Designing a minibinder against a DUF3874 domain-containing protein

The target is a DUF3874 domain-containing protein from Bacteroides sp. CAG:633, or possibly one domain of it.

Target sequence: MTPAEEVLGANFQFARPGEQGARVMSAAALYAALKQQNPSALTGYSCLAFSRLLAQLGRRVHTRYGNGYWVKEGRMQEGEGMDK

The starting binder, a helical design of 93 residues: MSDNFDKAIKLIEELIKKVAKKKGDKDLLKKFNEKMAKKDVEDAFLDFIEENIDEVKEDKHITKAILELLIDVAKGDEDEELAERLKKALEKI

A model of the two together, with the target as the first chain:
């Protein structure tokens, strides 16, 4: 598990659309939030590389507010977010 | 779908490195990543094509592959507006 995966999983869970507390966050928004939380974990890890990581772990969706991922705040559970 | 997006991102990075080498612009990939802080990768890539159209036209195989993958992703997401914008870019190169 990379530092980027660790900091992502420590702060966000993937969620189903409409789940309580869930919202769509773009790759850019997630990257910015995690960089603020633990900048050393994303050292040398570009936004482009992070976008690939998200696409491998979650399901990218289109909304009227942009493309992103349904997430909610909180520690990601083992196996959570793998249901696409 | 997510596989096509991942493949497109890999190819975008490769293309940016190629164009950076052609232009002698060592910061081009950094500049692209900064643009991605403000917009989705598809929009950033469309800007990249316009800003570097001459270099893209000189060797359009990788750019064409990227656009075709992103069109498939946009269609799968039912984003017809984005799919049309990507198709227009494909026609220009």
């Amino acid at each position: 598990m990379t530092p980027a995966e660790e900091v992502l999983g420590a702060n966000f869970q993937f969620a189903r659309p409409g789940e309580q507390g869930a919202r769509v966050m773009s790759a850019a928004a997630l990257y910015a939030a995690l960089k603020q939380q633990n900048p050393s974990a994303l050292t040398g890890y570009s936004c482009l590389a992070f976008s690939r990581l998200l696409a491998q772990l979650g399901r990218r969706v289109h909304t009227r507010y942009g493309n992103g991922y349904w997430v909610k705040e909180g520690r990601m559970q083992e196996g959570e977010g793998m249901d696409k | 779908m997510s596989d096509n997006f991942d493949k497109a991102i890999k190819l975008i990075e490769e293309l940016i490195k190629k164009v950076a080498k052609k232009k002698g612009d060592k910061d081009l990939l950094k500049k692209f990543n900064e643009k991605m802080a403000k917009k989705d990768v598809e929009d950033a890539f469309l800007d990249f094509i316009e800003e570097n159209i001459d270099e893209v036209k000189e060797d359009k195989h990788i750019t064409k592959a990227i656009l075709e993958l992103l069109i498939d992703v946009a269609k799968g997401d039912e984003d017809e507006e984005l799919a049309e914008r990507l198709k227009k870019a494909l026609e220009k190169i």

The site on the target combines a helix, bearing Cys47, Leu48, Ser51, Arg52, Ala55 and Gln56, with the loop residues Arg60, Val61, His62 and Asn67. All structures and binding outcomes here are computed predictions, and none has been checked by experiment. Each step mutates the binder that is the best design so far.

Q: What would you expect isoleucine 9 to glutamate, with phenylalanine 32 to tyrosine, to do to the strength of binding?

A: They are predicted to weaken it. Binder Ile9 lies against target Leu48 and Arg52, and binder Phe32 grazes the same leucine. The variant cannot be placed reliably on the target. Added polarity beside a hydrophobic leucine may be the trouble, though this step cannot separate the mutations. The starting design stays.

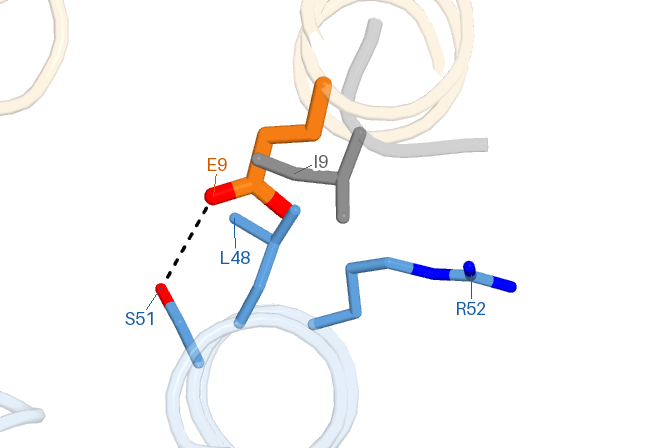
Isoleucine 9 to glutamate beside target Leu48, Ser51 and Arg52, with the old side chain gray, the new one orange and target residues blue. The close-ups each come from a single predicted structure, whose polar contacts are dashed; some don't hold up in repeat predictions, and the text doesn't count them.

Q: Is glutamate 42 to aspartate, with aspartate 77 to proline, affinity-enhancing, affinity-reducing or neutral?

A: About neutral, as computed. The binder's shorter Asp42 keeps the salt bridge to target Arg60, while Pro77 gives up only faint contact with target Arg60 and His62. Elsewhere, gains and losses may cancel: binder Asp40, for example, pairs with target Arg60 but loses its hydrogen bond to the target's Asn67 backbone. Neither mutation is kept.

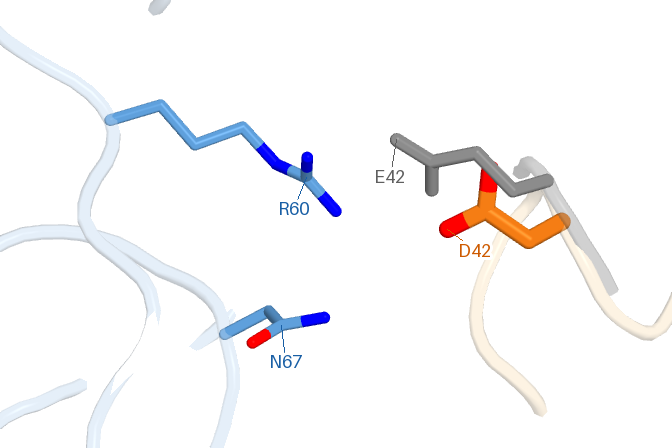
Glutamate 42 to aspartate, with target Arg60 and Asn67.

Q: Is it true that methionine 36 to alanine leaves binding unaffected?

A: No, predicted binding drops. Met36, on the binder's second helix, rests on target Cys47 and Leu48, and with alanine no dependable bound arrangement emerges. A lone methyl group probably cannot cover this hydrophobic patch. Methionine stays.

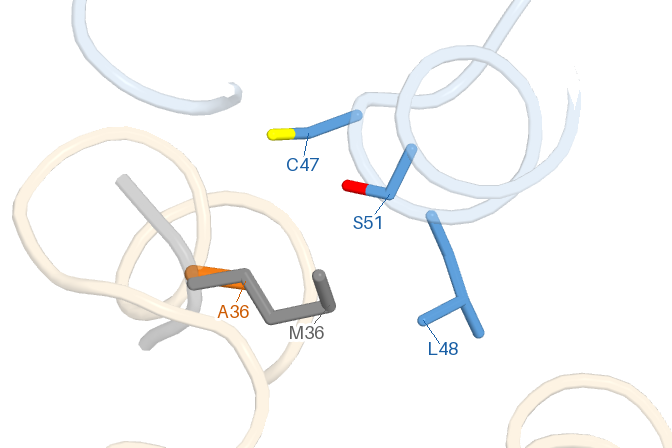
Methionine 36 to alanine, with target Cys47, Leu48 and Ser51.

Q: How do lysine 39 to isoleucine and valine 73 to alanine together affect the bound state?

A: The modelled bound state is stabilised, and both mutations are carried forward. Binder loop position 39 has no lasting target contact either way, while position 73, on the fourth helix, goes from brushing target Arg60 to brushing His62. Binder Asp77 now meets target Val61 and hydrogen bonds to the His62 backbone, although binder Asp79 loses its hydrogen bond to that histidine. The smaller alanine may let the helix settle against the target loop, but neither mutation can be credited alone.

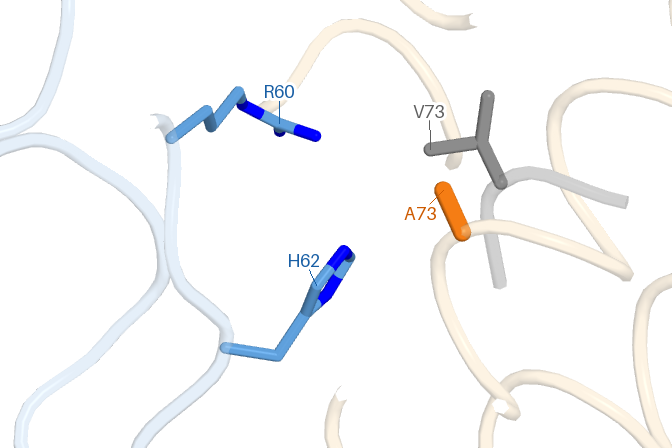
Valine 73 to alanine, with target Arg60 and His62.

Q: What is the binding consequence of phenylalanine 32 to tyrosine by itself?

A: Decline, predicted to be steep. Binder Phe32 now sits against target Leu48, and the tyrosine variant has no convincing placement. Tyrosine adds only a hydroxyl, which suggests that this spot lacks either room or a hydrogen-bond partner for it. The mutation is dropped.

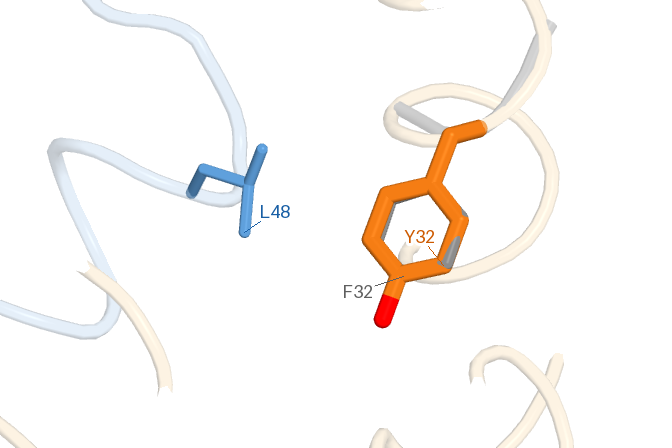
An overlay of phenylalanine 32 to tyrosine, with target Leu48.

Q: Is methionine 1 to tryptophan likely to hurt the interaction?

A: No, the predicted interaction stays about the same. Binder Met1 only skims target Arg59, whereas tryptophan lies against it. Aromatic rings often suit arginine, but a contact at a presumably mobile chain end may be worth little. The best design so far is unchanged.

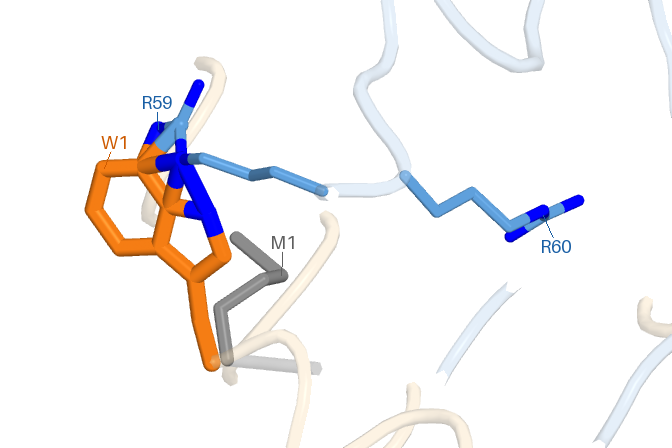
Methionine 1 to tryptophan, with target Arg59 and Arg60.

Q: What should alanine 73 to histidine, with aspartate 79 to threonine, do to binding, if anything?

A: The expected result is weaker binding. Binder Ala73 lightly touches target His62, and binder Asp79 leans on it from a loop. The variant's position is uncertain, so crowding by the new histidine and loss of the acidic group are both only possible explanations. The pair is set aside.

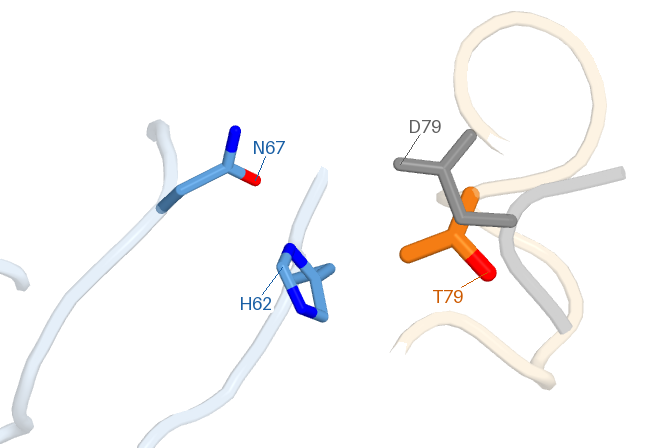
Aspartate 79 to threonine, with target His62 and Asn67.

Q: How would you classify methionine 1 to serine: affinity-enhancing, affinity-reducing or neutral?

A: Strongly affinity-enhancing in the prediction, and it joins the best design so far. In place of methionine's glancing contact with target Arg59, binder Ser1 forms a backbone-to-backbone hydrogen bond with target Gly58. Its neighbour Ser2 gains similar bonds with target Ala55 and Gly58 and nestles against that alanine. Since these bonds use main-chain atoms, the small polar side chain probably helps indirectly, by letting the chain end lie close.

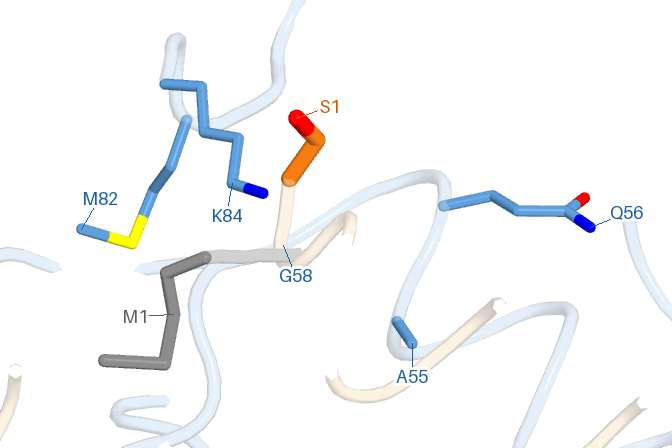
An overlay of methionine 1 to serine, with target Ala55, Gln56 and Gly58.

Q: Would leucine 82 to asparagine leave binding as it is?

A: No, computed binding falls sharply. Leu82, on the binder's fifth helix, hardly reaches target His62, yet the variant yields no trustworthy complex. So slight a contact does not explain the loss; the leucine may instead support the binder's own fold. It is retained.

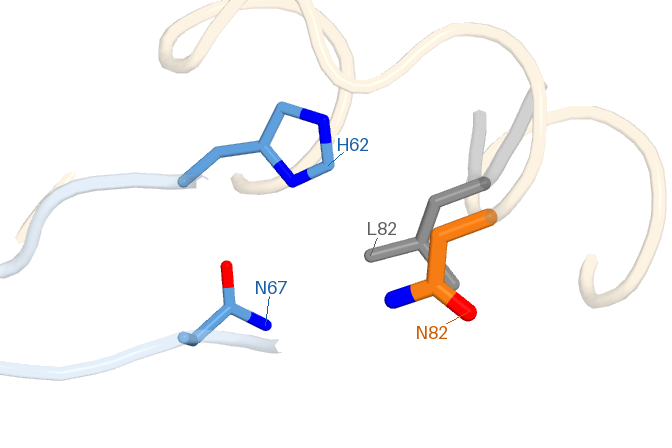
Leucine 82 to asparagine, with target His62 and Asn67.

Q: How would you characterise the impact of serine 1 to isoleucine, with serine 2 to arginine, on the bound state?

A: The predicted bound state is destabilised. Binder Ile1 loses the hydrogen bond to target Gly58 and merely grazes Arg59. Binder Arg2 holds no steady contact, where serine bonds to the target backbone at Ala55, Gly58 and Arg60. Bulkier residues seem to keep this end from lying along the target, and both serines stay.

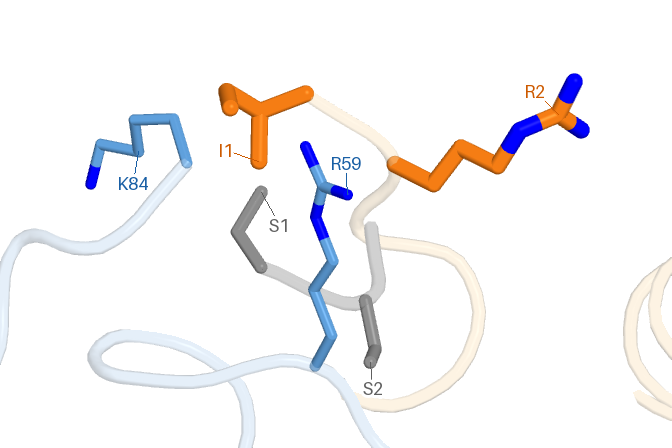
An overlay of serine 1 to isoleucine and serine 2 to arginine, with target Arg59 and Lys84.

Q: Which word sums up the effect of serine 1 to glutamine with aspartate 77 to threonine?

A: Decline, and a large one in predicted binding. Binder Gln1 leaves the target, and Ser2 loses its backbone pairing with target Ala55 and Gly58. Binder Thr77 still touches target His62, but lacks aspartate's hydrogen bond to that residue's backbone and its contact with Val61. New contacts from binder Asp40 and Glu78 apparently do not compensate. Either mutation could be responsible, and neither is kept.

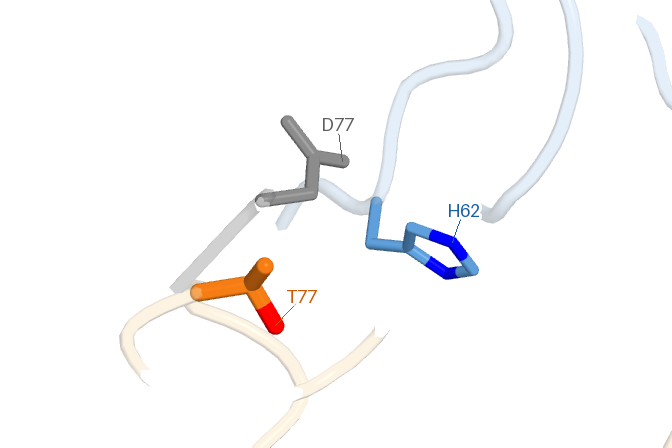
An overlay of aspartate 77 to threonine, with target His62.

Q: Could you say whether aspartate 3 to lysine, with glutamate 42 to aspartate, harms the interaction?

A: Yes, it is predicted to do so badly. Binder Asp3 has no regular target contact, binder Glu42 pairs with target Arg60, and the variant cannot be positioned with confidence. Asp42 is tolerated in an earlier step, so suspicion falls on adding lysine near an arginine-rich site. That step has a different background and partner mutation, however, so the cause remains open. Both mutations are discarded.

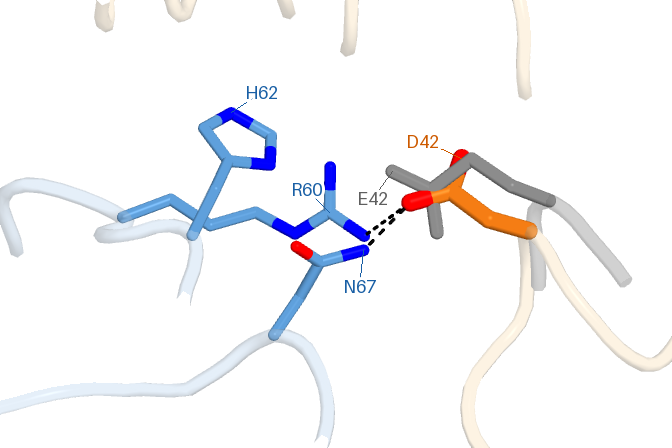
Glutamate 42 to aspartate, with target Arg60, His62 and Asn67.

Q: What would you expect from asparagine 33 to arginine together with methionine 36 to leucine?

A: Much weaker predicted binding. Binder Asn33 hydrogen bonds to the backbone of target Cys47 and Leu48, while binder Met36 covers the same residues. No reliable complex appears for the variant. Arginine is plausibly too long for those bonds, and branched leucine may fit less well than flexible methionine, but their effects are not separated. Neither is adopted.

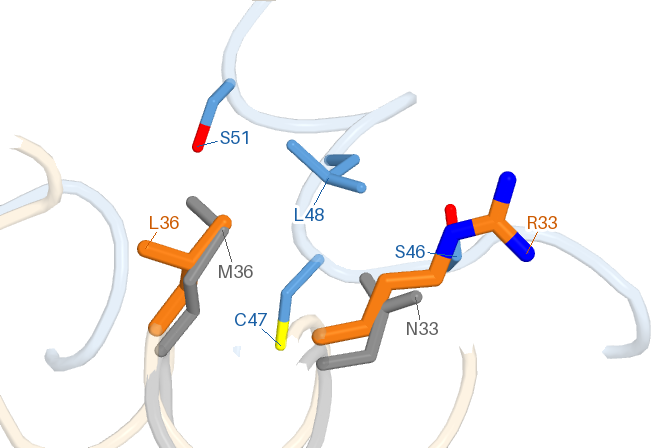
An overlay of asparagine 33 to arginine and methionine 36 to leucine, with target Ser46, Cys47, Leu48 and Ser51.

Q: Does glutamate 42 to methionine count as affinity-enhancing, affinity-reducing or neutral?

A: Strongly affinity-reducing, as modelled. Uncharged methionine cannot form the salt bridge from the binder's third helix to target Arg60, and the variant finds no clear seat. Charge probably matters here, although the mixed results with aspartate show that keeping it is no guarantee. Glutamate stays.

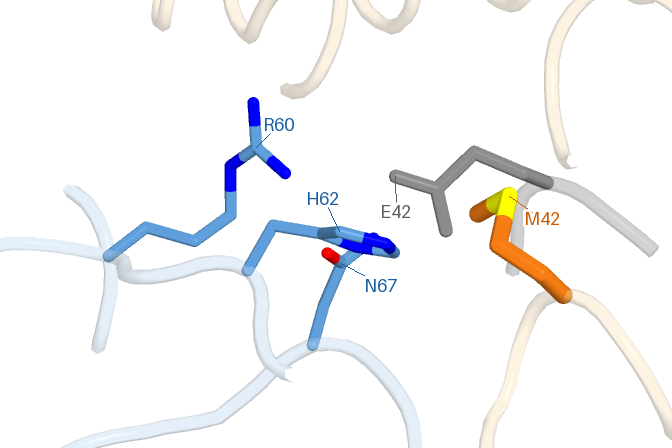
Glutamate 42 to methionine, with target Arg60, His62 and Asn67.

Q: Is it true that aspartate 77 to isoleucine makes no difference to binding?

A: No, predicted binding rises, and the mutation is carried forward. Binder Ile77 gives up the hydrogen bond to the target's His62 backbone but lies against Val61, His62 and now Asn67. Binder Asp79 gains a hydrogen bond to target Asn67, and binder Phe5 gains contact with target Ala55, while binder Ser2 loses its backbone pairing with target Ala55 and Gly58. Broader nonpolar packing on the loop, with these accompanying gains, seems to outweigh the lost bonds.

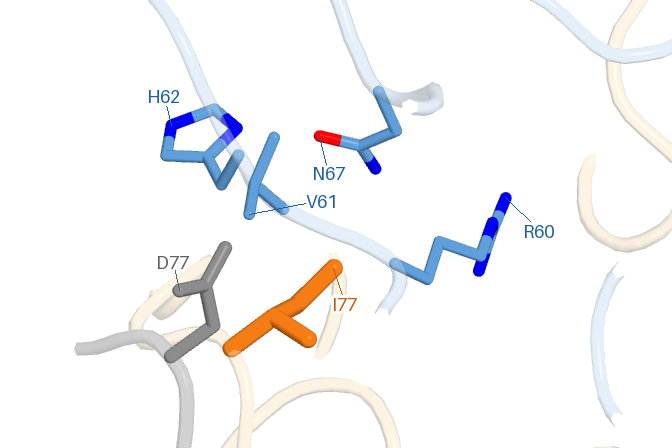
Aspartate 77 to isoleucine, with target Arg60, Val61, His62 and Asn67.

Q: What does phenylalanine 5 to glutamine do to the bound state?

A: The computed bound state is greatly destabilised. Phe5, on the binder's first helix, presses against target Ala55 and Arg60, and with glutamine the binding geometry becomes uncertain. A flexible amide probably cannot replace the broad ring against alanine's methyl group and arginine's long side chain. Phenylalanine stays.

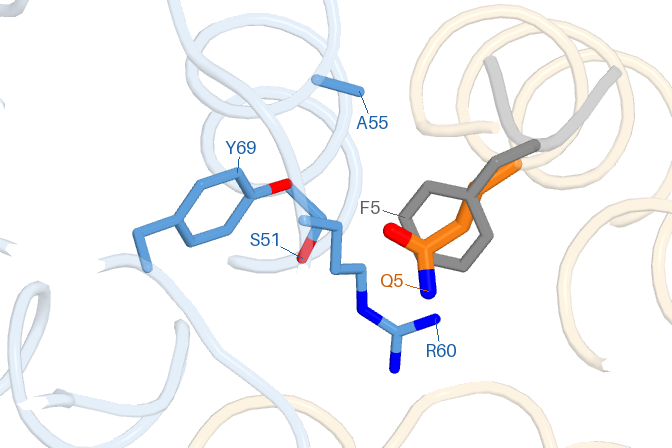
An overlay of phenylalanine 5 to glutamine, with target Ser51, Ala55, Arg60 and Tyr69.

The best design overall carries methionine 1 to serine, lysine 39 to isoleucine, valine 73 to alanine and aspartate 77 to isoleucine. Its interface is modelled with confidence and is predicted to be far better than the starting one.

Final sequence: SSDNFDKAIKLIEELIKKVAKKKGDKDLLKKFNEKMAKIDVEDAFLDFIEENIDEVKEDKHITKAILELLIDAAKGIEDEELAERLKKALEKI

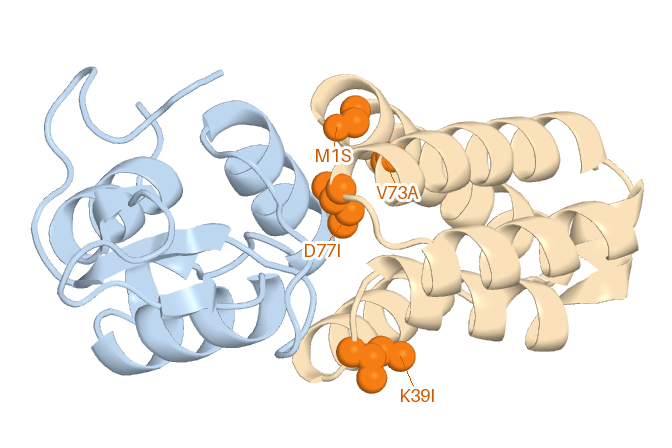
The whole final complex, with the target pale blue, the binder pale orange and side chains that differ from the start as orange spheres.

Along the target helix, the predictions favor hydrophobic cover: binder Phe5 against target Ala55 and nearby Arg60, and binder Ile9, Phe32 and Met36 around target Leu48. Polar contacts frame this patch. Binder Asn33 bonds to the target backbone, binder Glu42 pairs with target Arg60, and binder Asp6, never mutated here, pairs with target Arg52.

At the target loop, they favor isoleucine at binder position 77, with Asp79 hydrogen bonding to target His62 and Asn67. A small residue at binder position 73 appears helpful, though it is tested only in pairs. Serine is the best residue tried at position 1, even though the chain end is not among the final design's main contacts.

The predictions argue against adding polarity at binder positions 5, 32 or 82, trimming Met36 to alanine, or removing the charge at position 42. Less certainly, they also discourage lysine at position 3 and bulky replacements for the two opening serines.